User: The target is the LigB-like protein of Leptospira interrogans, possibly a single domain: MPAALVSISVSPTNSTVAKGLQENFKATGIFTDNSNSDITDQVTWDSSNTDILSISNASDSHGLASTLNQGNVKVTASIGGIQGSTDFKVTQALEHHHHHH

The starting nanobody, numbered sequentially, is: DVQLVESGGGLVQPGGSLRLSCAASESIFRGNAMAWYRQGPGEQRELVAVILKEGGTNYADSVKGRFTISRDNAKNMVYLLMSNLRPEDTAVYYCNRNGRDPWGQGTQVTVSS

Structure prediction before any mutation:
């Protein structure tokens, strides 16, 4: 019998990123034989609020997130009824200001 | 364009066995986890089993020990061997990429005493 998938770990955890930047999420599968493997390209990625953060399920960009608006979201990776998640925060855009020279 | 074709369903008595087959297009199958779902009369579609591209599996509690999912990566095929079938296994069975569009027409399994 092949090892069974027990849980999914999403990384980075509890991350904060400024609006207009990107984050690459990774999903790690943990199996009954205590092995693990990178399953980033096999899970379905979801954002709890796509107005705040979008996350890709497209070929060659699985887990790539784009920050769109300030706020808090939950990022979820799921496969076969098993899921892992993390909180994520988008802060205001970085602006280059020459106020302090 | 037909991307998923399930087959092998039929009428079987309780305690019987069936083997379901799924032919998937390469774009659906290659590099992806594949799963079987089922939908009984008046019920929502539910997960039965999943298999990762490297062979790791997970099963719904209701089918553990009775059903076996497998895949043939060279042929883009997914299989579900169903043993010791019960009336509550009666459903349309769907092969799918981790719950995402598109879906096939499914294959009917009827377990009748």
């Amino acid at each position: 019998m092949p090892a069974a998938l027990v849980s999914i770990s999403v990384s980075p955890t509890n991350s904060t990123v400024a609006k207009g930047l990107q984050e690459n999420f990774k999903a790690t599968g943990i199996f009954t034989d205590n092995s693990n493997s990178d399953i980033t390209d096999q899970v379905t990625w979801d954002s709890s609020n796509t107005d705040i953060l979008s996350i890709s399920n497209a070929s060659d960009s699985h887990g790539l997130a784009s920050t769109l608006n300030q706020g808090n979201v939950k990022v979820t990776a799921s496969i076969g009824g098993i899921q892992g998640s993390t909180d994520f925060k988008v802060t205001q855009a970085l602006e280059h200001h020459h106020h302090h020279h | 364009d037909v991307q998923l074709v399930e087959s092998g369903g039929g009428l079987v008595q309780p305690g019987g066995s069936l083997r379901l087959s799924c032919a998937a297009s390469e774009s659906i199958f290659r590099g992806n986890a594949m799963a079987w779902y089922r939908q009984g009369p008046g019920e929502q579609r539910e997960l039965v089993a999943v298999i990762l591209k490297e062979g790791g599996t997970n099963y719904a509690d209701s089918v553990k020990g009775r059903f076996t999912i497998s895949r043939d990566n060279a042929k883009n095929m997914v299989y579900l061997l169903m043993s010791n079938l019960r009336p509550e296994d009666t459903a349309v069975y769907y092969c799918n990429r981790n719950g995402r569009d598109p879906w096939g027409q499914g294959t009917q399994v009827t377990v009748s005493s």

How does it sit?

Advisor: All structures and outcomes here are computed, not measured. The nanobody leans mainly on CDR2, whose Thr57 pairs backbones with target Ala3 and Leu5. Side chains from all three CDRs gather around target Ile79, framework Leu47 rests on target Gly80, and polar contacts reach target Asp41, Gln42 and Thr44. This design is the first parent, the running best against which variants are compared.

User: What about K53S, N98A and R100S together? In CDR2, Lys53 forms a salt bridge with target Asp41 and contacts Gln42. In CDR3, Asn98 hydrogen-bonds to target Thr44 and the Ser78 and Gly80 backbones and touches Ile79, while Arg100 grazes target Thr44 and Asn57.

Advisor: The predicted loss is large, and no reliable pose emerges. Stripping several polar contacts probably hurts, though no single mutation can be blamed.

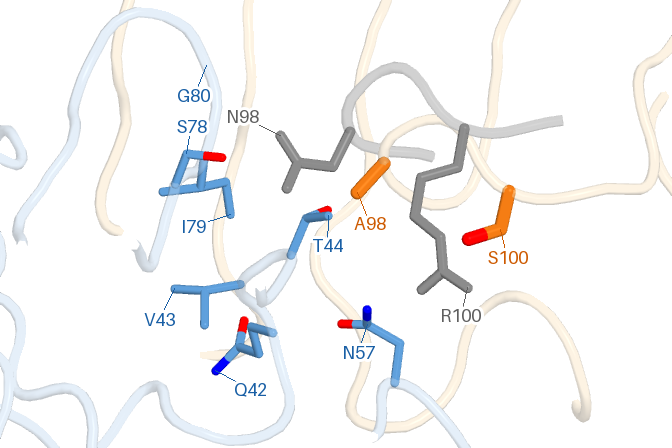
N98A and R100S near target Thr44, Asn57 and Ile79, with old side chains gray, new ones orange and target residues blue. Only one of the repeated predictions is pictured each time, with dashes for its possible hydrogen bonds; the text counts only contacts that most of the models share.

User: And A33Q, N58L and R100H? Ala33 in CDR1 touches target Ile79, while Asn58 in CDR2 hydrogen-bonds to the target's Leu5 backbone and lies against Ile82.

Advisor: Predicted binding is much weaker, with no trustworthy placement. Glutamine may crowd alanine's spot, but the effects cannot be separated.

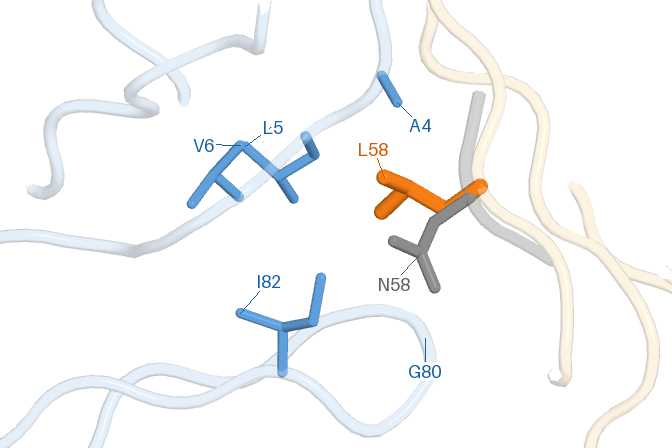
N58L overlaid on the parent's pose, near target Leu5 and Ile82.

User: What does K53I do at the salt bridge to target Asp41?

Advisor: It is predicted to diminish binding. Isoleucine keeps the packing and backbone hydrogen bond with target Gln42 but loses the bridge, so the positive charge seems to matter.

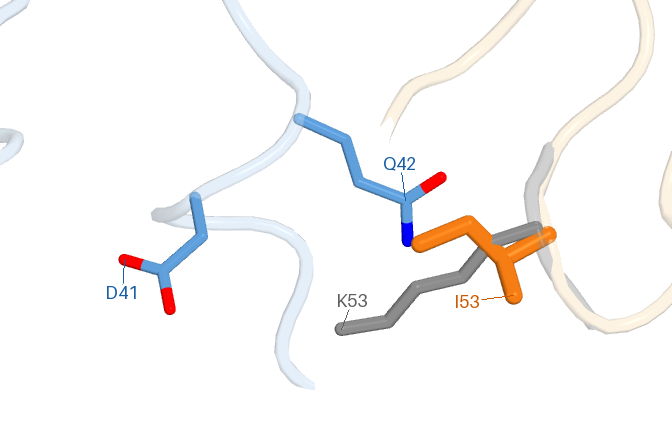
K53I beside target Asp41 and Gln42.

User: How about G31R, V50M and L52R? Gly31 in CDR1 brushes target Asp41 and Gln42. In CDR2, Val50 covers target Ile79 and Gly80, and Leu52 nestles against target Phe31, Gln42 and Ile79.

Advisor: This brings a large predicted loss and no dependable pose. Added bulk and charge plausibly clash with this mostly hydrophobic patch, though the culprit is unresolved.

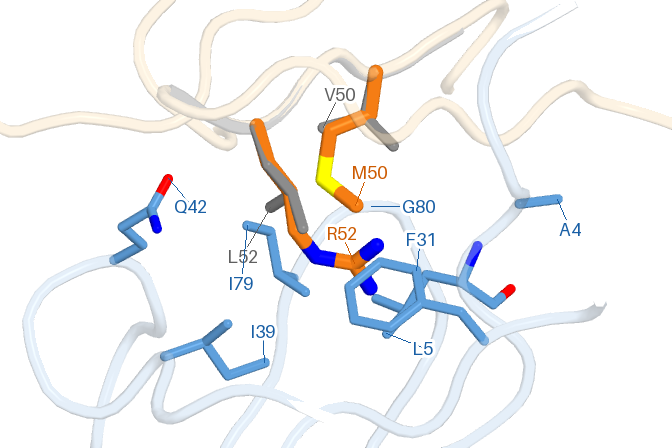
L52R and V50M overlaid on the parent's pose, near target Phe31, Ile79 and Gly80.

User: And G55L, where the CDR2 glycine just skims target Pro2?

Advisor: Predicted binding is essentially unchanged. Leucine finds no lasting partner, suggesting it lies outside the interface. Binder Asn98 and Arg100 gain hydrogen bonds, without evident benefit.

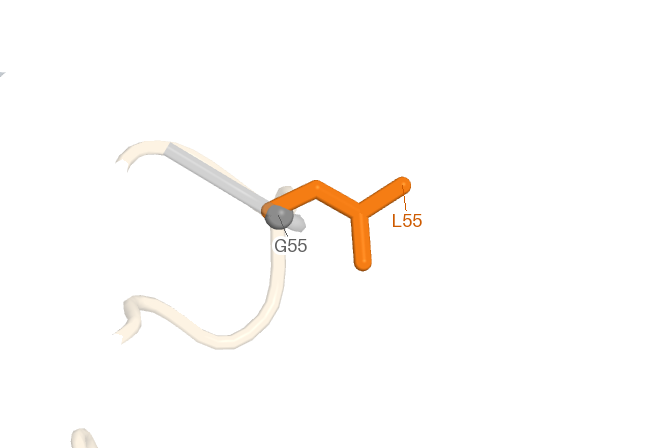
G55L, with no target residue close enough to draw.

User: What about N98V, replacing the asparagine that bonds to target Thr44, Ser78 and Gly80?

Advisor: It is predicted to diminish binding sharply, leaving the pose uncertain. Valine is similar in size but branched and nonpolar, so the amide's shape or hydrogen bonding probably matters.

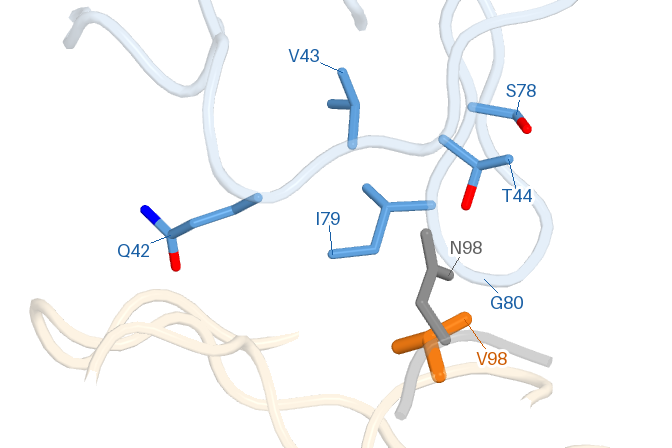
N98V near target Thr44, Ser78 and Gly80.

User: And L52S, at the leucine against target Phe31, Gln42 and Ile79?

Advisor: Predicted binding is far weaker, with no settled pose. Small, polar serine probably leaves this hydrophobic spot unfilled.

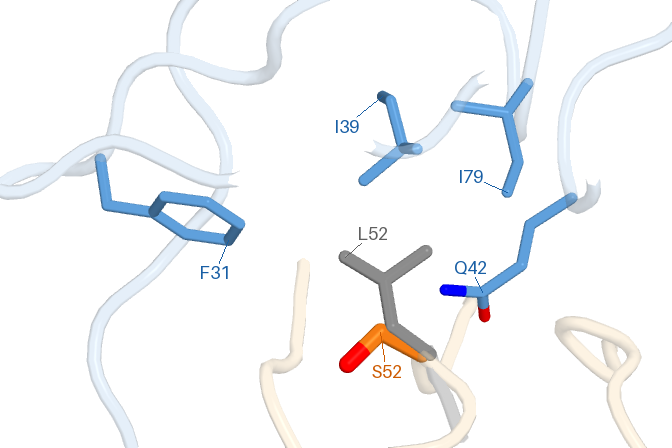
L52S overlaid on the parent's pose, near target Phe31 and Ile79.

User: What if L52W puts a larger residue there?

Advisor: That also gives a large predicted loss and no credible pose. With both smaller and larger replacements faring badly, the site appears to need roughly leucine's size.

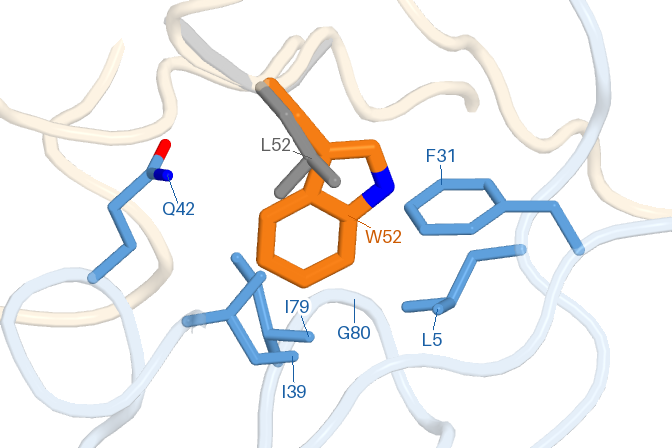
L52W overlaid on the parent's pose, near target Phe31, Ile39 and Ile79.

User: How does N58M fare, given the asparagine's contacts with target Leu5 and Ile82?

Advisor: Predicted binding holds about level. Methionine gives up the hydrogen bond and packs against both residues. Binder Leu52 slips off target Ile79 and binder Asn98 loses its bonds to the target backbone, perhaps offsetting the new packing.

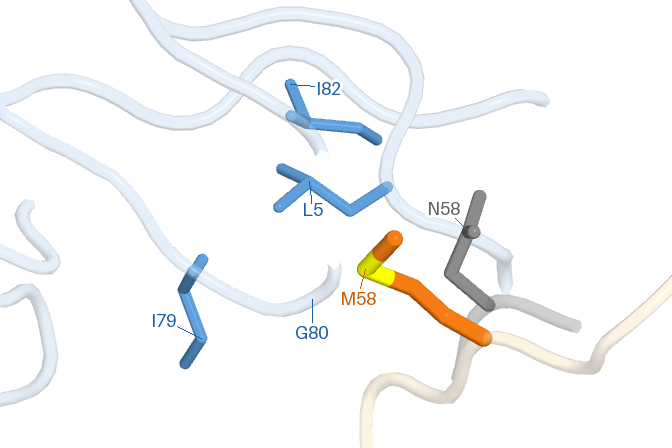
N58M beside target Leu5 and Ile82.

User: And A33T, where alanine rests on target Ile79?

Advisor: The result is a predicted loss. Threonine hydrogen-bonds to target Gln42 instead, and other bonds form nearby, but binder Leu52 and Glu54 lose that glutamine, and binder Asn98 leaves target Ile79. The new bonds apparently fail to repay the disruption.

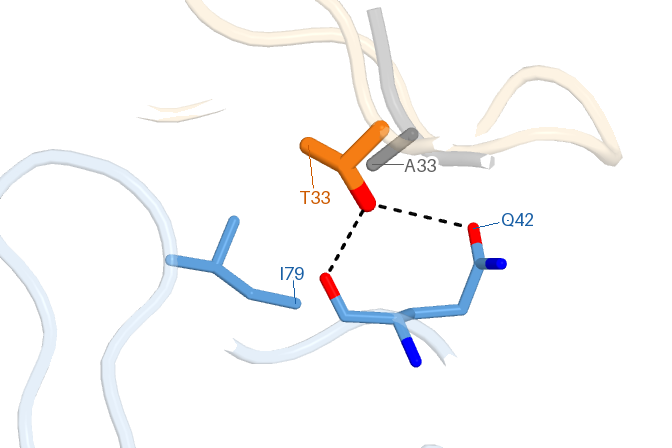
A33T beside target Gln42 and Ile79.

User: What about V50N, E54Y and N98W? Val50 and Asn98 both touch target Ile79, and Glu54 in CDR2 hydrogen-bonds to target Gln42.

Advisor: Predicted binding is much weaker, and no convincing complex forms. Replacing Asn98 may suffice to explain it, but the other mutations could contribute.

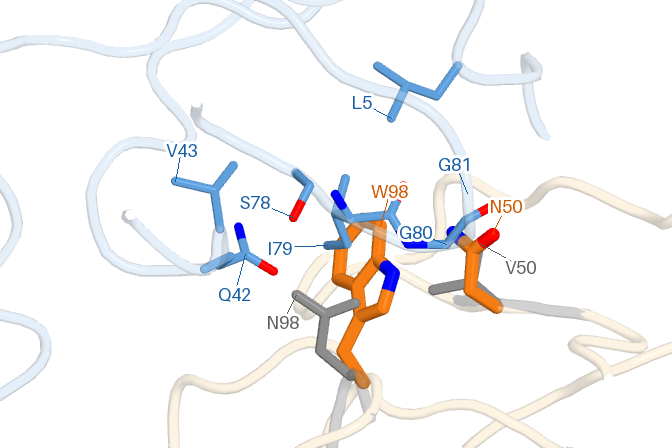
N98W and V50N overlaid on the parent's pose, near target Ile79 and Gly80.

User: And N98F alone, at that hydrogen-bonding site by target Thr44?

Advisor: The predicted loss is again large, without a reliable pose. Like valine, phenylalanine lacks the amide, and its ring may also be too bulky.

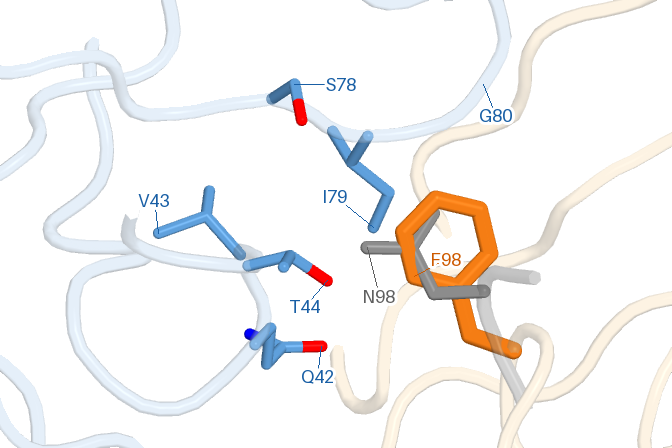
N98F near target Thr44, Ser78 and Ile79.

User: What does A33P do to alanine's contact with target Ile79?

Advisor: Predicted binding stays about the same. Proline packs against both target Gln42 and Ile79, but binder Asn58 loses its bond to the target's Leu5 backbone, possibly cancelling any benefit.

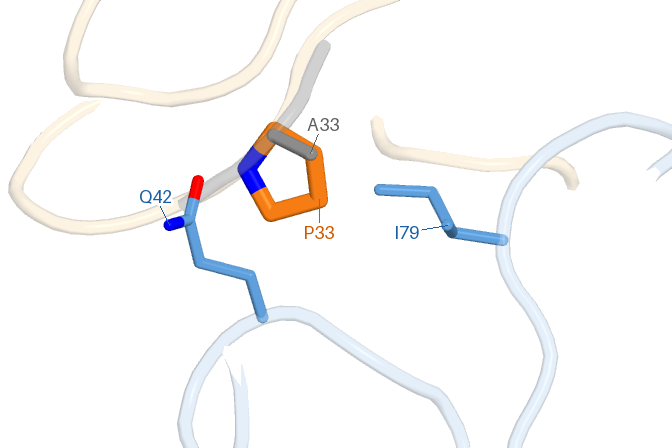
A33P beside target Gln42 and Ile79.

User: And N32G in CDR1, where asparagine only brushes target Asp41 and Gln42?

Advisor: It is predicted to diminish binding. Glycine still grazes target Gln42, and binder Asn98 loses its bond to target Ser78. Such small contact changes explain little; glycine may loosen the loop.

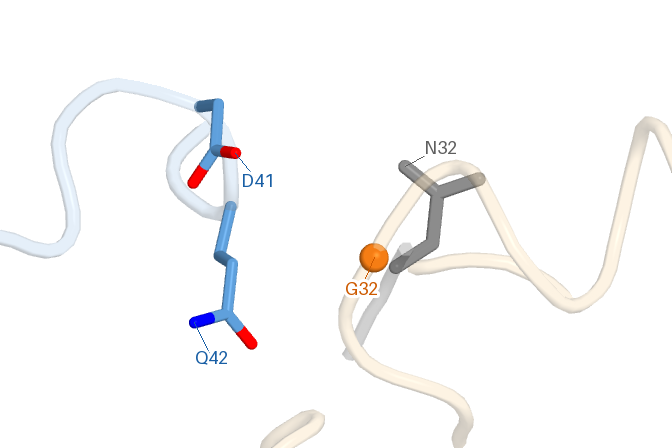
N32G near target Asp41 and Gln42.

User: How about R30S, at a CDR1 arginine with no persistent target contact?

Advisor: There is no appreciable predicted change. Serine makes no lasting contact either, so this position probably contributes little. The starting design remains the parent.

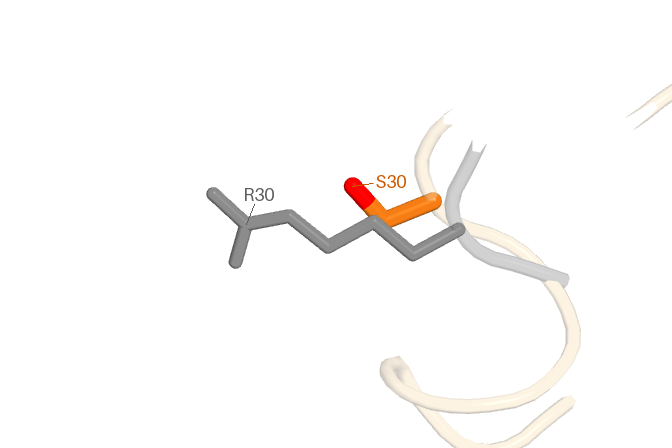
R30S, with no target residue within drawing range.

User: What about E54M, N58I and R100A? Glu54 bonds to target Gln42, Asn58 meets target Leu5 and Ile82, and Arg100 skims target Thr44 and Asn57.

Advisor: The predicted gain is large, and this variant becomes the parent. Ile58 packs against target Leu5, Ile79, Gly80 and Ile82, Met54 grazes target Ser37, and Ala100 has no regular partner. Binder Ala33 and Leu52 loosen from target Ile79, and binder Asn98 loses its bond to target Thr44. Isoleucine's broad hydrophobic fit is a plausible cause, but no variant isolates it.

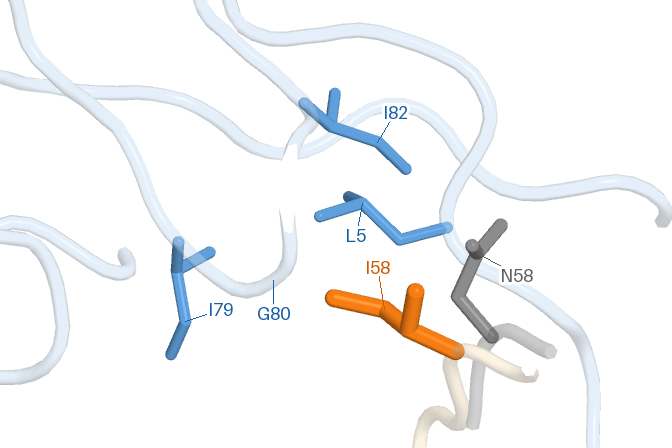
N58I among target Leu5, Ile79, Gly80 and Ile82.

User: And A33P on this parent, where Ala33 only lightly touches target Gln42 and Ile79?

Advisor: Here it is predicted to boost binding, and it is carried forward. Proline packs against both. Binder Gly31 gains a backbone bond to target Gln42, binder Leu52 trades that glutamine for target Ile79, and binder Met54 reaches target Ile39. Proline may help now because it fills a looser spot, with no Asn58 bond left to lose.

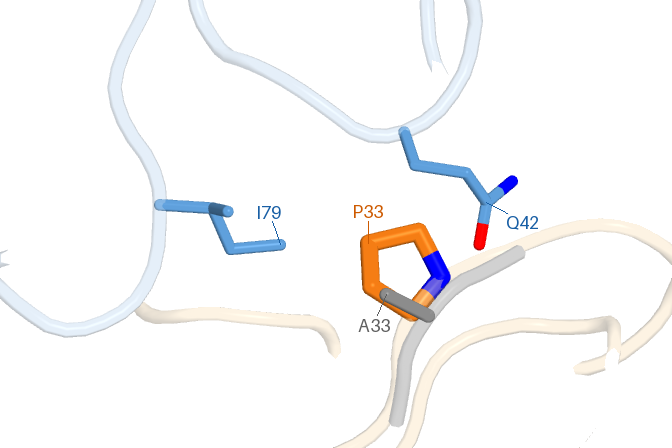
A33P next to target Gln42 and Ile79.

User: What about L52W, I58S and N98L? All three old residues touch target Ile79, with Leu52 also on target Phe31 and Ile58 on target Leu5, Gly80 and Ile82.

Advisor: Predicted binding is far weaker, with no dependable pose. L52W alone was already damaging in the starting design, and serine presumably forfeits isoleucine's packing, but their shares are unknown.

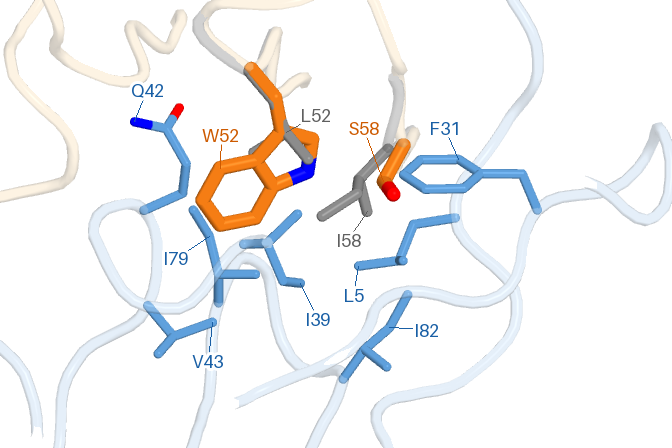
L52W and I58S overlaid on the parent's pose, near target Leu5, Phe31 and Ile79.

User: And K53L, T57A and I58Y? Lys53 bridges to target Asp41, Thr57 touches target Pro2 and pairs with Ala3 and Leu5, and Ile58 sits between target Leu5 and Ile82.

Advisor: Together they are predicted to diminish binding greatly, leaving the placement unresolved. Leucine cannot form the salt bridge and tyrosine may overfill its site, though neither is tested separately.

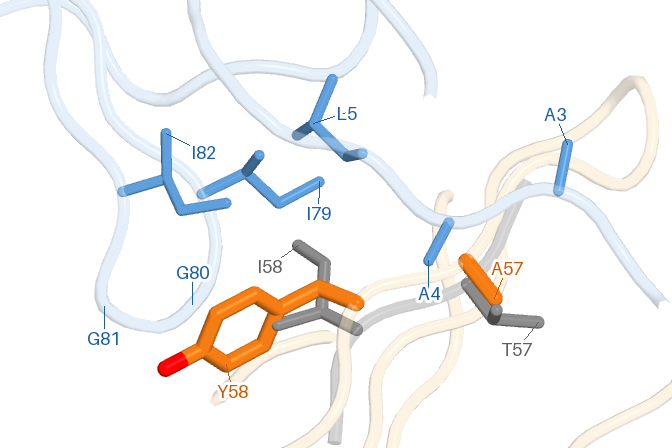
I58Y and T57A near target Ala3, Leu5 and Ile82.

User: Which design is best overall, and what does this target want?

Advisor: The best carries A33P, E54M, N58I and R100A, with a confidently modelled interface and much stronger predicted binding than the start: DVQLVESGGGLVQPGGSLRLSCAASESIFRGNPMAWYRQGPGEQRELVAVILKMGGTIYADSVKGRFTISRDNAKNMVYLLMSNLRPEDTAVYYCNRNGADPWGQGTQVTVSS

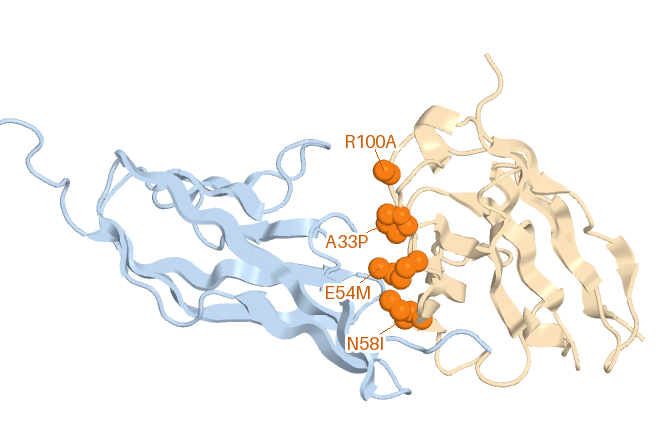
The final complex, with the target pale blue, the binder pale orange and side chains changed from the start as orange spheres.

The predictions favor a closely fitted hydrophobic surface around target Ile79, formed by binder Pro33, Val50, Leu52 and Ile58. Leucine at 52 also covers target Phe31, and isoleucine at 58 reaches target Leu5 and Ile82, although its support, like Met54's, comes from a combined change.

Around that core, they favor a positive charge at binder position 53 facing target Asp41, backbone pairing through binder Thr57, and asparagine at binder positions 32 and 98. Every variant replacing Asn98 is predicted to bind far more weakly, even though its only steady contact in the best design is packing on target Ile79.

On the binder, they disfavor much smaller or larger residues at 52, nonpolar replacements at 53 or 98, glycine at 32, and threonine at 33, whose extra hydrogen bonds appear to come at the expense of packing.